# An antibody Fv against a DUF1858 protein

The target is a DUF1858 domain-containing protein from a Candidatus Pacearchaeota archaeon; the sequence here may be just one domain of it.

Target: MVGKLITKDTILMEAIEKYPGIAVVLTGYGLHCVGCHFSNMDTIKSGAKIHGLSDEEIEFMLKDVNKIALESVKNKKLDE

The site is mostly helical. One stretch presents Gly21, Val24, Val25, Thr27, Gly28 and Tyr29, followed by a loop bearing His32 and Val34. Another, more highly charged, runs from Glu57 through Phe60, Asp64, Lys67, Ile68 and Glu71 to Asn75.

The binder is an antibody Fv. Its heavy- and light-chain residues carry the prefixes H: and L:, while target residues have none. Numbering is sequential along each chain and follows no antibody scheme. Every structure and binding outcome here is computed, not measured.

Starting design: VH: EVQLVESGGGLVQPGGSLRLSCAASGFTFSRHIMVWVRQAPGKGLEWVAFILPNGDQKYYADTMKGRFTISRDNSKNTLYLQMNSLRAEDTAVYYCTRFVISPRERGVWGQGTLVTVSS VL: DIQMTQSPSSLSASVGDRVTITCSASSSDLIIYWYQQKPGKSPKPWIYRTSNLESGVPSRFSGSGSGTDFTLTISSLQPEDFATYYCQHISYNSLTFGQGTKVEIK

Predicted structure:
Amino acid sequence: MVGKLITKDTILMEAIEKYPGIAVVLTGYGLHCVGCHFSNMDTIKSGAKIHGLSDEEIEFMLKDVNKIALESVKNKKLDE
Amino acid sequence: EVQLVESGGGLVQPGGSLRLSCAASGFTFSRHIMVWVRQAPGKGLEWVAFILPNGDQKYYADTMKGRFTISRDNSKNTLYLQMNSLRAEDTAVYYCTRFVISPRERGVWGQGTLVTVSS
Amino acid sequence: DIQMTQSPSSLSASVGDRVTITCSASSSDLIIYWYQQKPGKSPKPWIYRTSNLESGVPSRFSGSGSGTDFTLTISSLQPEDFATYYCQHISYNSLTFGQGTKVEIK
Repeated sequence: MVGKLITKDTILMEAIEKYPGIAVVLTGYGLHCVGCHFSNMDTIKSGAKIHGLSDEEIEFMLKDVNKIALESVKNKKLDE
Repeated sequence: EVQLVESGGGLVQPGGSLRLSCAASGFTFSRHIMVWVRQAPGKGLEWVAFILPNGDQKYYADTMKGRFTISRDNSKNTLYLQMNSLRAEDTAVYYCTRFVISPRERGVWGQGTLVTVSS
Repeated sequence: DIQMTQSPSSLSASVGDRVTITCSASSSDLIIYWYQQKPGKSPKPWIYRTSNLESGVPSRFSGSGSGTDFTLTISSLQPEDFATYYCQHISYNSLTFGQGTKVEIK
């Protein structure tokens, strides 16, 4: 799906590994990924819930995360 | 209340060095992206650098690379900007701000500290 | 990398006028923020994520946009709206401000 590289069910640590640039958005919403211990099975939704985000906040975060992920794919293509 | 207080500004000669500090209170400093922004007299806002929570990831505007170093000490709730090889064009008010996206927390700006680079 | 261009650089308008400030980006799919700054004061967060008003911002302000073009609109200009407005984008490795739009009241 163009424009939706990451969903609420995407594994959080896999998303960060694939799109390192989303760390800025995650941190901006309060998921301080370096200071938090996430399991390999935490999804975007479950990781956000651990940090107290509401369903509405998760929806906003996913939209912004996908914008940054798309931006990083564009930049990666230019660098290759 | 969330507060950011910059200090360390002053008059310095070209080629000199200066270290700015930003004391943070009223929030969990170690969880936030911190940012330096400057504004030359009569000019617009110019991003200088930002730093992620643990201090390992630092990003700089192209014009600042090699001369300025952003850092943080989470045990002291303090953000720093080390400025070396200062030039007249570095004269500005330097603001400390935290970056947030969530509606539950506000972006907060300090009142700024003036750096004047003049012979 | 991403360049943000505001238009106009300055404008003069009368109380009651509709004012529109444009921010154009060199790339699409950006997260856009707006700030208000009055002379001698620190910038204030004004609009976050394109269209959401910060707490305390009057309803006469609105934000919109998509792709590369974003706007801040004041539906009926008031004397207290005299300020400079900045758009801003954050990327994974950079944070970029537009050059600002100074709004003066005639």

## The heavy-chain loops around Val24 to Val34

The first mutant combines H:Asn54Asp and H:Ile101Phe. H:Asn54, in CDR-H2, rests against Val34. H:Ile101, in CDR-H3, covers Val25, Gly28 and Tyr29 and makes a main-chain hydrogen bond to Gly28. This variant is predicted to bind worse than the starting design and is dropped. Its placement on the target is too uncertain to read contacts from. A charge beside Val34 or a rigid ring against the helix could be responsible, but the two cannot be separated.

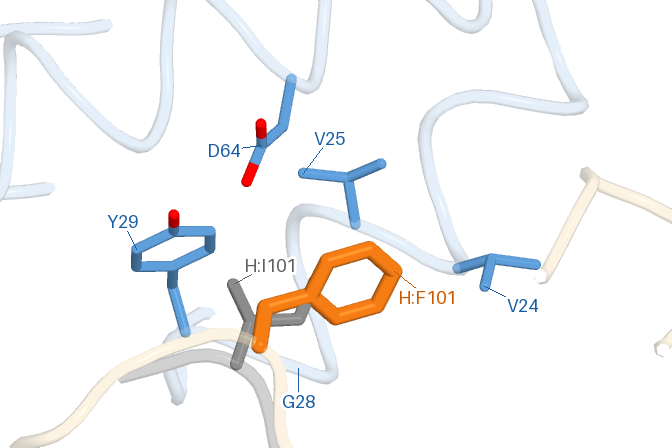
H:Ile101Phe near Val25, Gly28 and Tyr29, with the old side chain gray, the new one orange and target residues blue. Only one of the repeated predictions is pictured each time, with dashes for its possible hydrogen bonds; a bond that most other predictions lack is treated as absent in the text.

Next come H:Pro53Tyr and H:Asn54Tyr, at CDR-H2 residues that touch Thr27 and Val34, respectively. The prediction is for far looser binding, so the starting design stays. Again no reliable binding geometry emerges. Two large rings may crowd this surface, and losing the proline may reshape the loop.

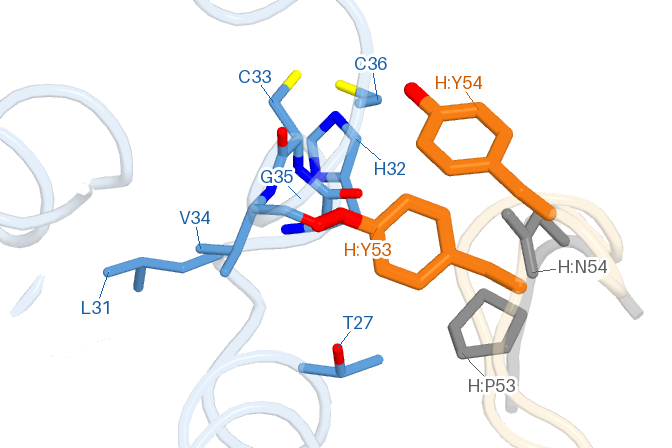
H:Pro53Tyr and H:Asn54Tyr beside Thr27 and the stretch from Leu31 to Cys36.

H:Ile101Met alone changes the residue lying over Val25, Gly28 and Tyr29. It strengthens the predicted interaction, and this mutant becomes the best design so far. Methionine keeps the same partners and the main-chain bond, while a salt bridge elsewhere, from L:Asp29 to Lys74, disappears. The contacts do not explain the gain, though a flexible, unbranched hydrophobic chain may settle more comfortably over the shallow surface at Gly28.

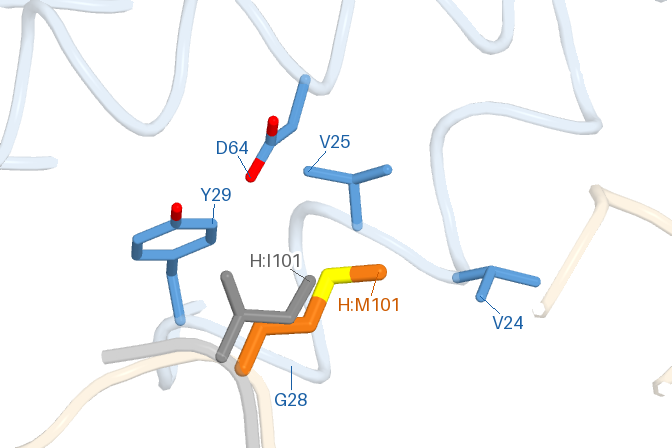
H:Ile101Met among Val24, Val25, Gly28, Tyr29 and Asp64.

H:Gly107Gln alters a residue near the end of CDR-H3 that has no steady contact with the target. With this edit the binder is expected to bind more tightly, and it is carried forward alongside H:Met101. The glutamine makes no lasting contact either, so any effect is presumably indirect. Replacing a glycine restricts the backbone, which might steady the loop.

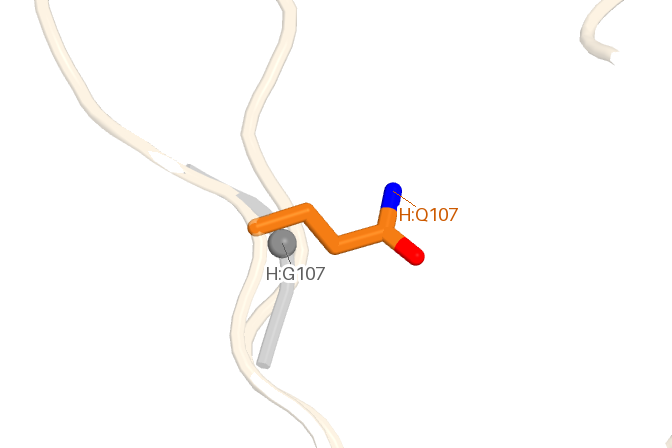
H:Gly107Gln, with no target residue close enough to draw.

## CDR-H1, CDR-H3 and the light-chain rim

H:Arg31Asp reverses the charge of a CDR-H1 residue that leans on His32 and hydrogen-bonds to it through the backbone. The variant is predicted to bind about as well as the best design so far and is not kept. Aspartate preserves both contacts and adds a side-chain hydrogen bond to the histidine. At this probably exposed edge, the new bond may merely replace one to water.

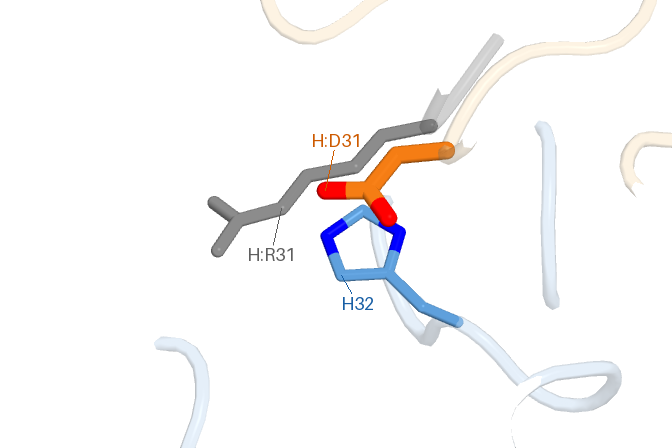
H:Arg31Asp next to His32.

L:Ser28Asn changes a CDR-L1 residue with no regular target partner. In the model its binding is indistinguishable from that of the best design so far, and serine stays. Asparagine finds no partner either, as one might expect of a small polar swap outside the contact surface.

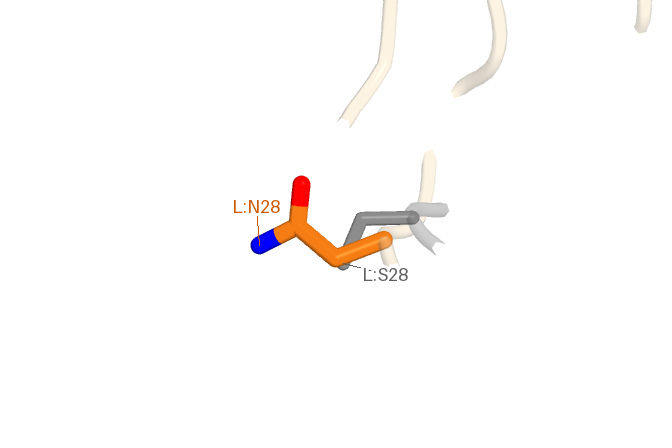
L:Ser28Asn, with no target residue within drawing range.

The next mutant pairs H:Arg31Glu, at the His32 contact, with H:Ser102Thr. H:Ser102, in CDR-H3, sits against Tyr29 and shares a main-chain hydrogen bond with Gly28. Together they leave the predicted interaction unchanged, and neither is adopted. Glutamate touches His32 and hydrogen-bonds to it through its side chain. Threonine reproduces the serine's contacts, so its extra methyl group seems to find nothing new.

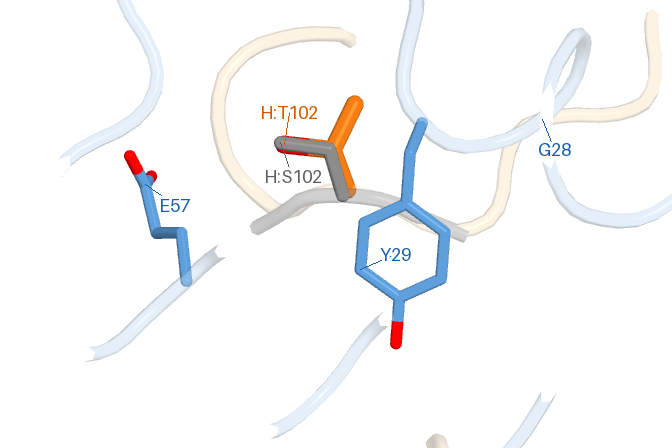
H:Ser102Thr near Gly28, Tyr29 and Glu57.

H:Ile33Leu rearranges a CDR-H1 side chain that lies against Val24 and Thr27. With leucine, the modelled binding is just as tight, and the edit is set aside. Contact with Val24 persists while that with Thr27 goes, suggesting that hydrophobic cover for the valine matters more than the exact branching.

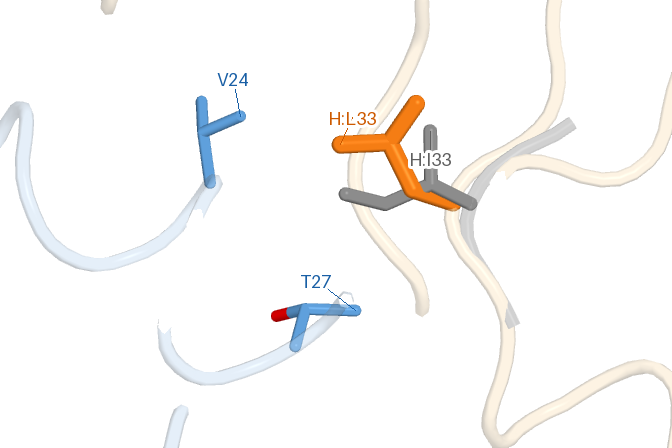
H:Ile33Leu facing Val24 and Thr27.

H:Arg104Gly and H:Glu105Arg together move an arginine one step along CDR-H3. H:Arg104 lies against Glu57, forms a salt bridge with it and hydrogen-bonds to the backbone of Gly52; H:Glu105 only grazes His32. This variant is computed to bind about equally well and is not retained. The glycine scarcely reaches Glu57, and the new arginine just brushes Thr27 through Gly30. Meanwhile H:Ser102 gains a hydrogen bond to Glu57, H:Arg31 gains one to His32, and L:Arg49 settles against Asp64. These adjustments may compensate; in this combination, at least, the salt bridge seems dispensable.

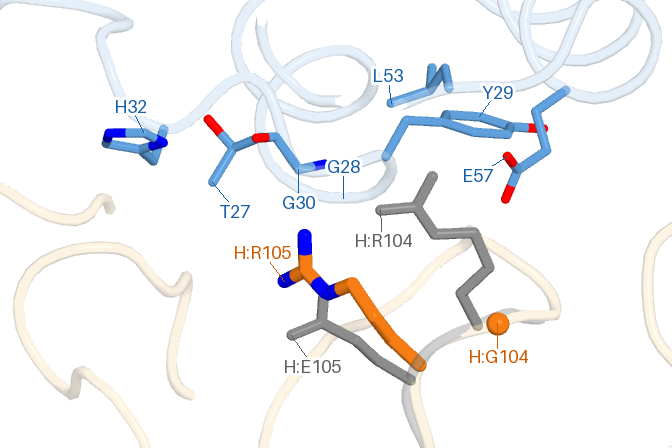
H:Arg104Gly and H:Glu105Arg with Thr27 through Gly30, His32, Leu53 and Glu57.

Back in CDR-L1, L:Ser27Asn replaces a serine in glancing contact with Lys74. Predicted binding is on a par with the best design so far, which stands. Asparagine has no steady contact, implying that the brush with the lysine contributes little.

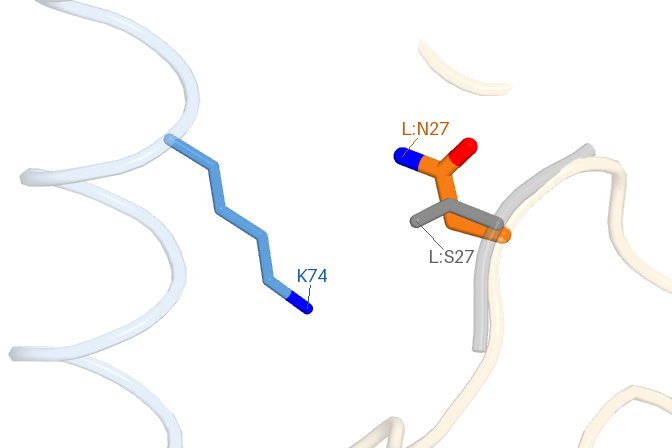
L:Ser27Asn in the vicinity of Lys74.

## The face from Glu57 to Asn75

H:Arg104Asp puts an acid in place of the arginine that engages Glu57 and Gly52. It weakens the predicted interaction and is discarded. Those contacts vanish, and the aspartate sits close to the negative charge of Glu57. H:Arg31 again gains a bond to His32 and L:Arg49 a contact with Asp64, without making up the difference. Since the glycine-containing mutant tolerates losing the arginine, repulsion is a likelier cause than the missing salt bridge alone.

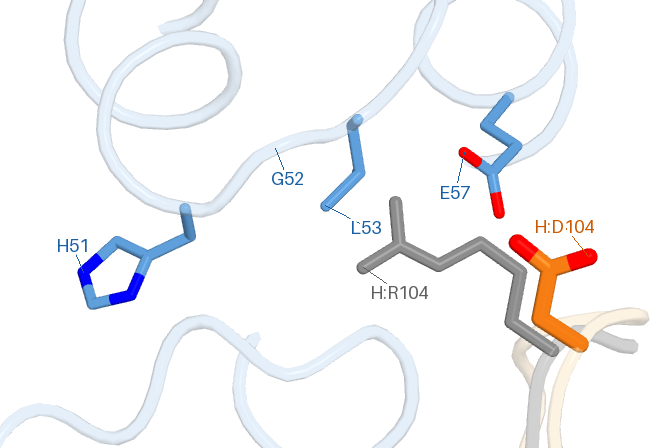
H:Arg104Asp near His51, Gly52, Leu53 and Glu57.

H:Arg104His changes the same Glu57 partner, this time together with L:Tyr92Ile. L:Tyr92, in CDR-L3, spreads across Gly21, Ile68, Glu71 and Ser72 and hydrogen-bonds to Asn75. With this pair the binder is expected to bind far less tightly, so both are left behind. Histidine touches and hydrogen-bonds to Glu57, but the salt bridge and the Gly52 bond go. Isoleucine keeps the tyrosine's packing partners and makes a backbone hydrogen bond to Glu71, yet the Asn75 bond is lost, as is the bond from L:Ser91 to Glu71. Given the earlier tolerance at position 104, I suspect the disturbed CDR-L3, though neither edit is tested alone.

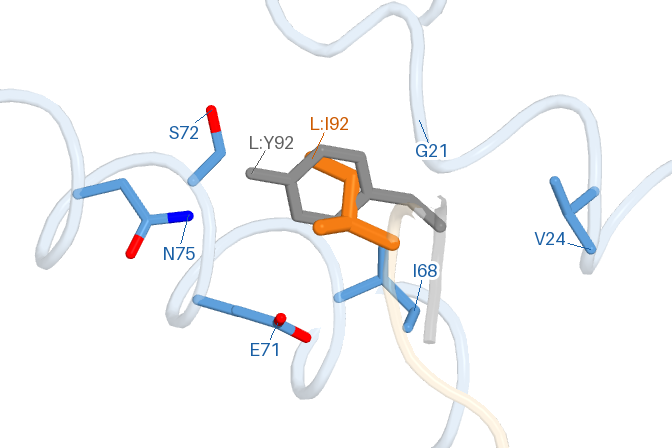
L:Tyr92Ile against Gly21, Ile68, Glu71, Ser72 and Asn75.

H:Ser102Met and L:Asp29Tyr bring larger side chains to both chains. The serine contacts Gly28 and Tyr29, while the CDR-L1 aspartate now only skims Lys67. The variant is predicted to bind about as well and is not taken forward. Methionine reaches Tyr29, Glu57 and Phe60, and the new tyrosine lies along Leu70, Glu71 and Lys74. However, the main-chain bond from position 102 to Gly28 goes, and H:Arg104 no longer rests against Glu57, so gains and losses may cancel.

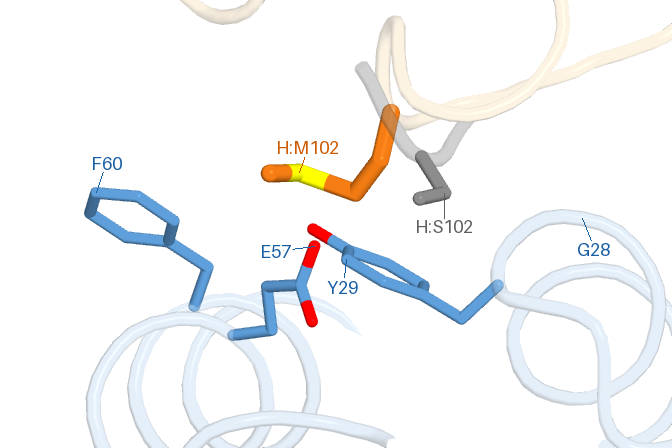
H:Ser102Met with Gly28, Tyr29, Glu57 and Phe60.

## His32 and the pocket around Tyr29

H:Arg31Glu now appears by itself, replacing the arginine that touches His32 and bonds to it through the backbone. Its computed binding cannot be told apart from that of the best design so far, and arginine remains. Glutamate again contacts the histidine and makes a side-chain hydrogen bond. Taken with the aspartate result, this suggests that charge matters little here.

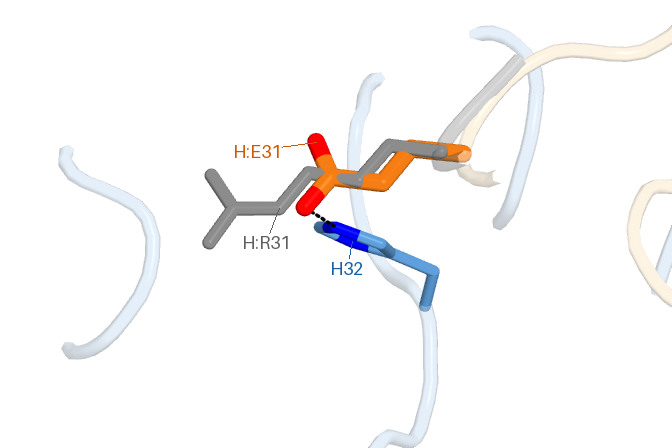
H:Arg31Glu alongside His32.

H:Met101Gln replaces the methionine, which at this stage touches Val25, Gly28, Tyr29 and Asp64 and keeps its main-chain bond to Gly28. The edit greatly weakens the predicted interaction, so methionine stays. The complex cannot be modelled with confidence. Glutamine has similar length and flexibility, which points to polarity: its amide would probably shed water against a largely nonpolar patch without finding adequate partners.

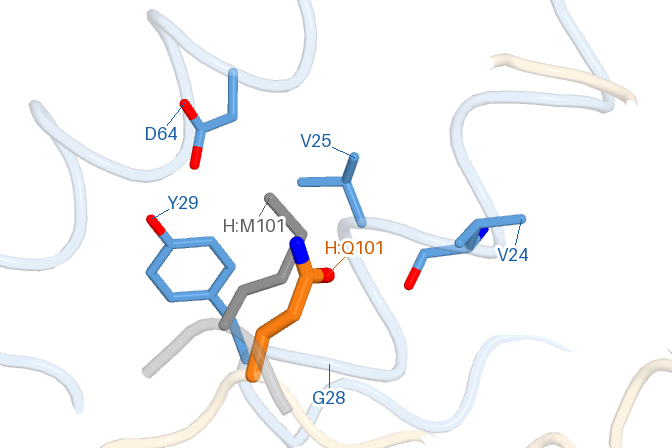
H:Met101Gln among Val24, Val25, Gly28, Tyr29 and Asp64.

L:Arg49Pro and L:Asn52Val both lie in CDR-L2. The arginine hydrogen-bonds to Tyr29 and rests on Phe60, whereas the asparagine has no steady contact. With these edits the binder is predicted to bind more tightly, and both are kept. Proline and valine each contact Phe60, and the framework residue L:Tyr48 takes over hydrogen bonding to Tyr29. In CDR-H3, H:Pro103 now meets Glu57 and H:Arg104 shifts its packing from Glu57 to Gly52, while H:Met101 loses touch with Asp64. Better nonpolar cover for the Phe60 ring is a plausible reason, but the credit belongs to the pair.

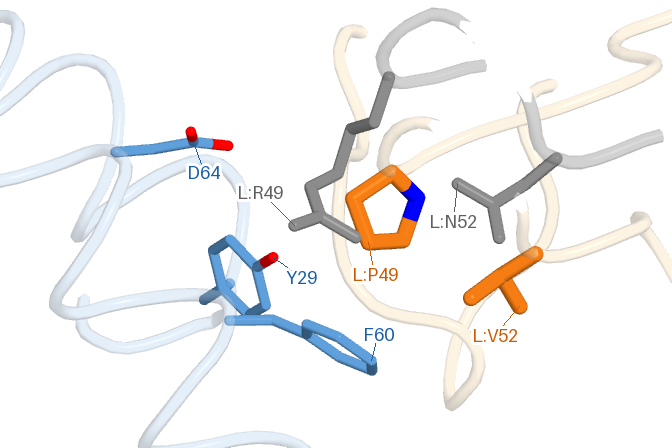
L:Arg49Pro and L:Asn52Val near Tyr29, Phe60 and Asp64.

## The assembled interface

The best design overall carries H:Ile101Met, H:Gly107Gln, L:Arg49Pro and L:Asn52Val. It is predicted to bind far better than the starting design, with a confidently modelled interface.

Final design: VH: EVQLVESGGGLVQPGGSLRLSCAASGFTFSRHIMVWVRQAPGKGLEWVAFILPNGDQKYYADTMKGRFTISRDNSKNTLYLQMNSLRAEDTAVYYCTRFVMSPRERQVWGQGTLVTVSS VL: DIQMTQSPSSLSASVGDRVTITCSASSSDLIIYWYQQKPGKSPKPWIYPTSVLESGVPSRFSGSGSGTDFTLTISSLQPEDFATYYCQHISYNSLTFGQGTKVEIK

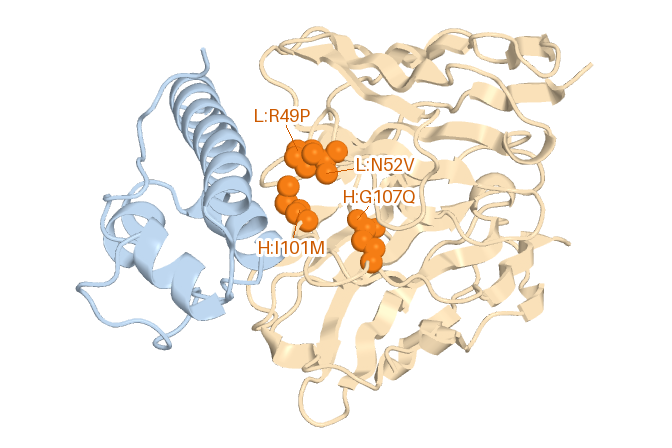
The whole final complex, with the target pale blue, the binder pale orange and side chains that differ from the start as orange spheres.

## What this target wants

The predictions favor hydrophobic cover for the helix from Val24 to Tyr29. The clearest preference is at H:101, where methionine does best and main-chain hydrogen bonds from it and H:Ser102 hold Gly28. H:Ile33, H:Phe50 and H:Phe99 cover Val24, with leucine also acceptable at H:33. At Phe60 the models prefer the compact nonpolar pair L:Pro49 and L:Val52, with L:Tyr48 bonding to Tyr29 and Asp64. They also favor glutamine over glycine at H:107, despite its lack of direct contact.

Around the edges, the predictions support keeping L:Ser91 and L:Tyr92 for their bonds to Glu71 and Asn75, although that evidence comes from a double mutant. Arginine at H:104 suits Glu57 but appears replaceable. H:31 accepts either charge, and asparagine at L:27 or L:28 changes little.

The predictions argue against a polar amide at H:101, an acid at H:104 and paired tyrosines at H:53 and H:54. They also disfavor H:Asp54 with H:Phe101, and H:His104 with L:Ile92, without showing which member of each pair is responsible.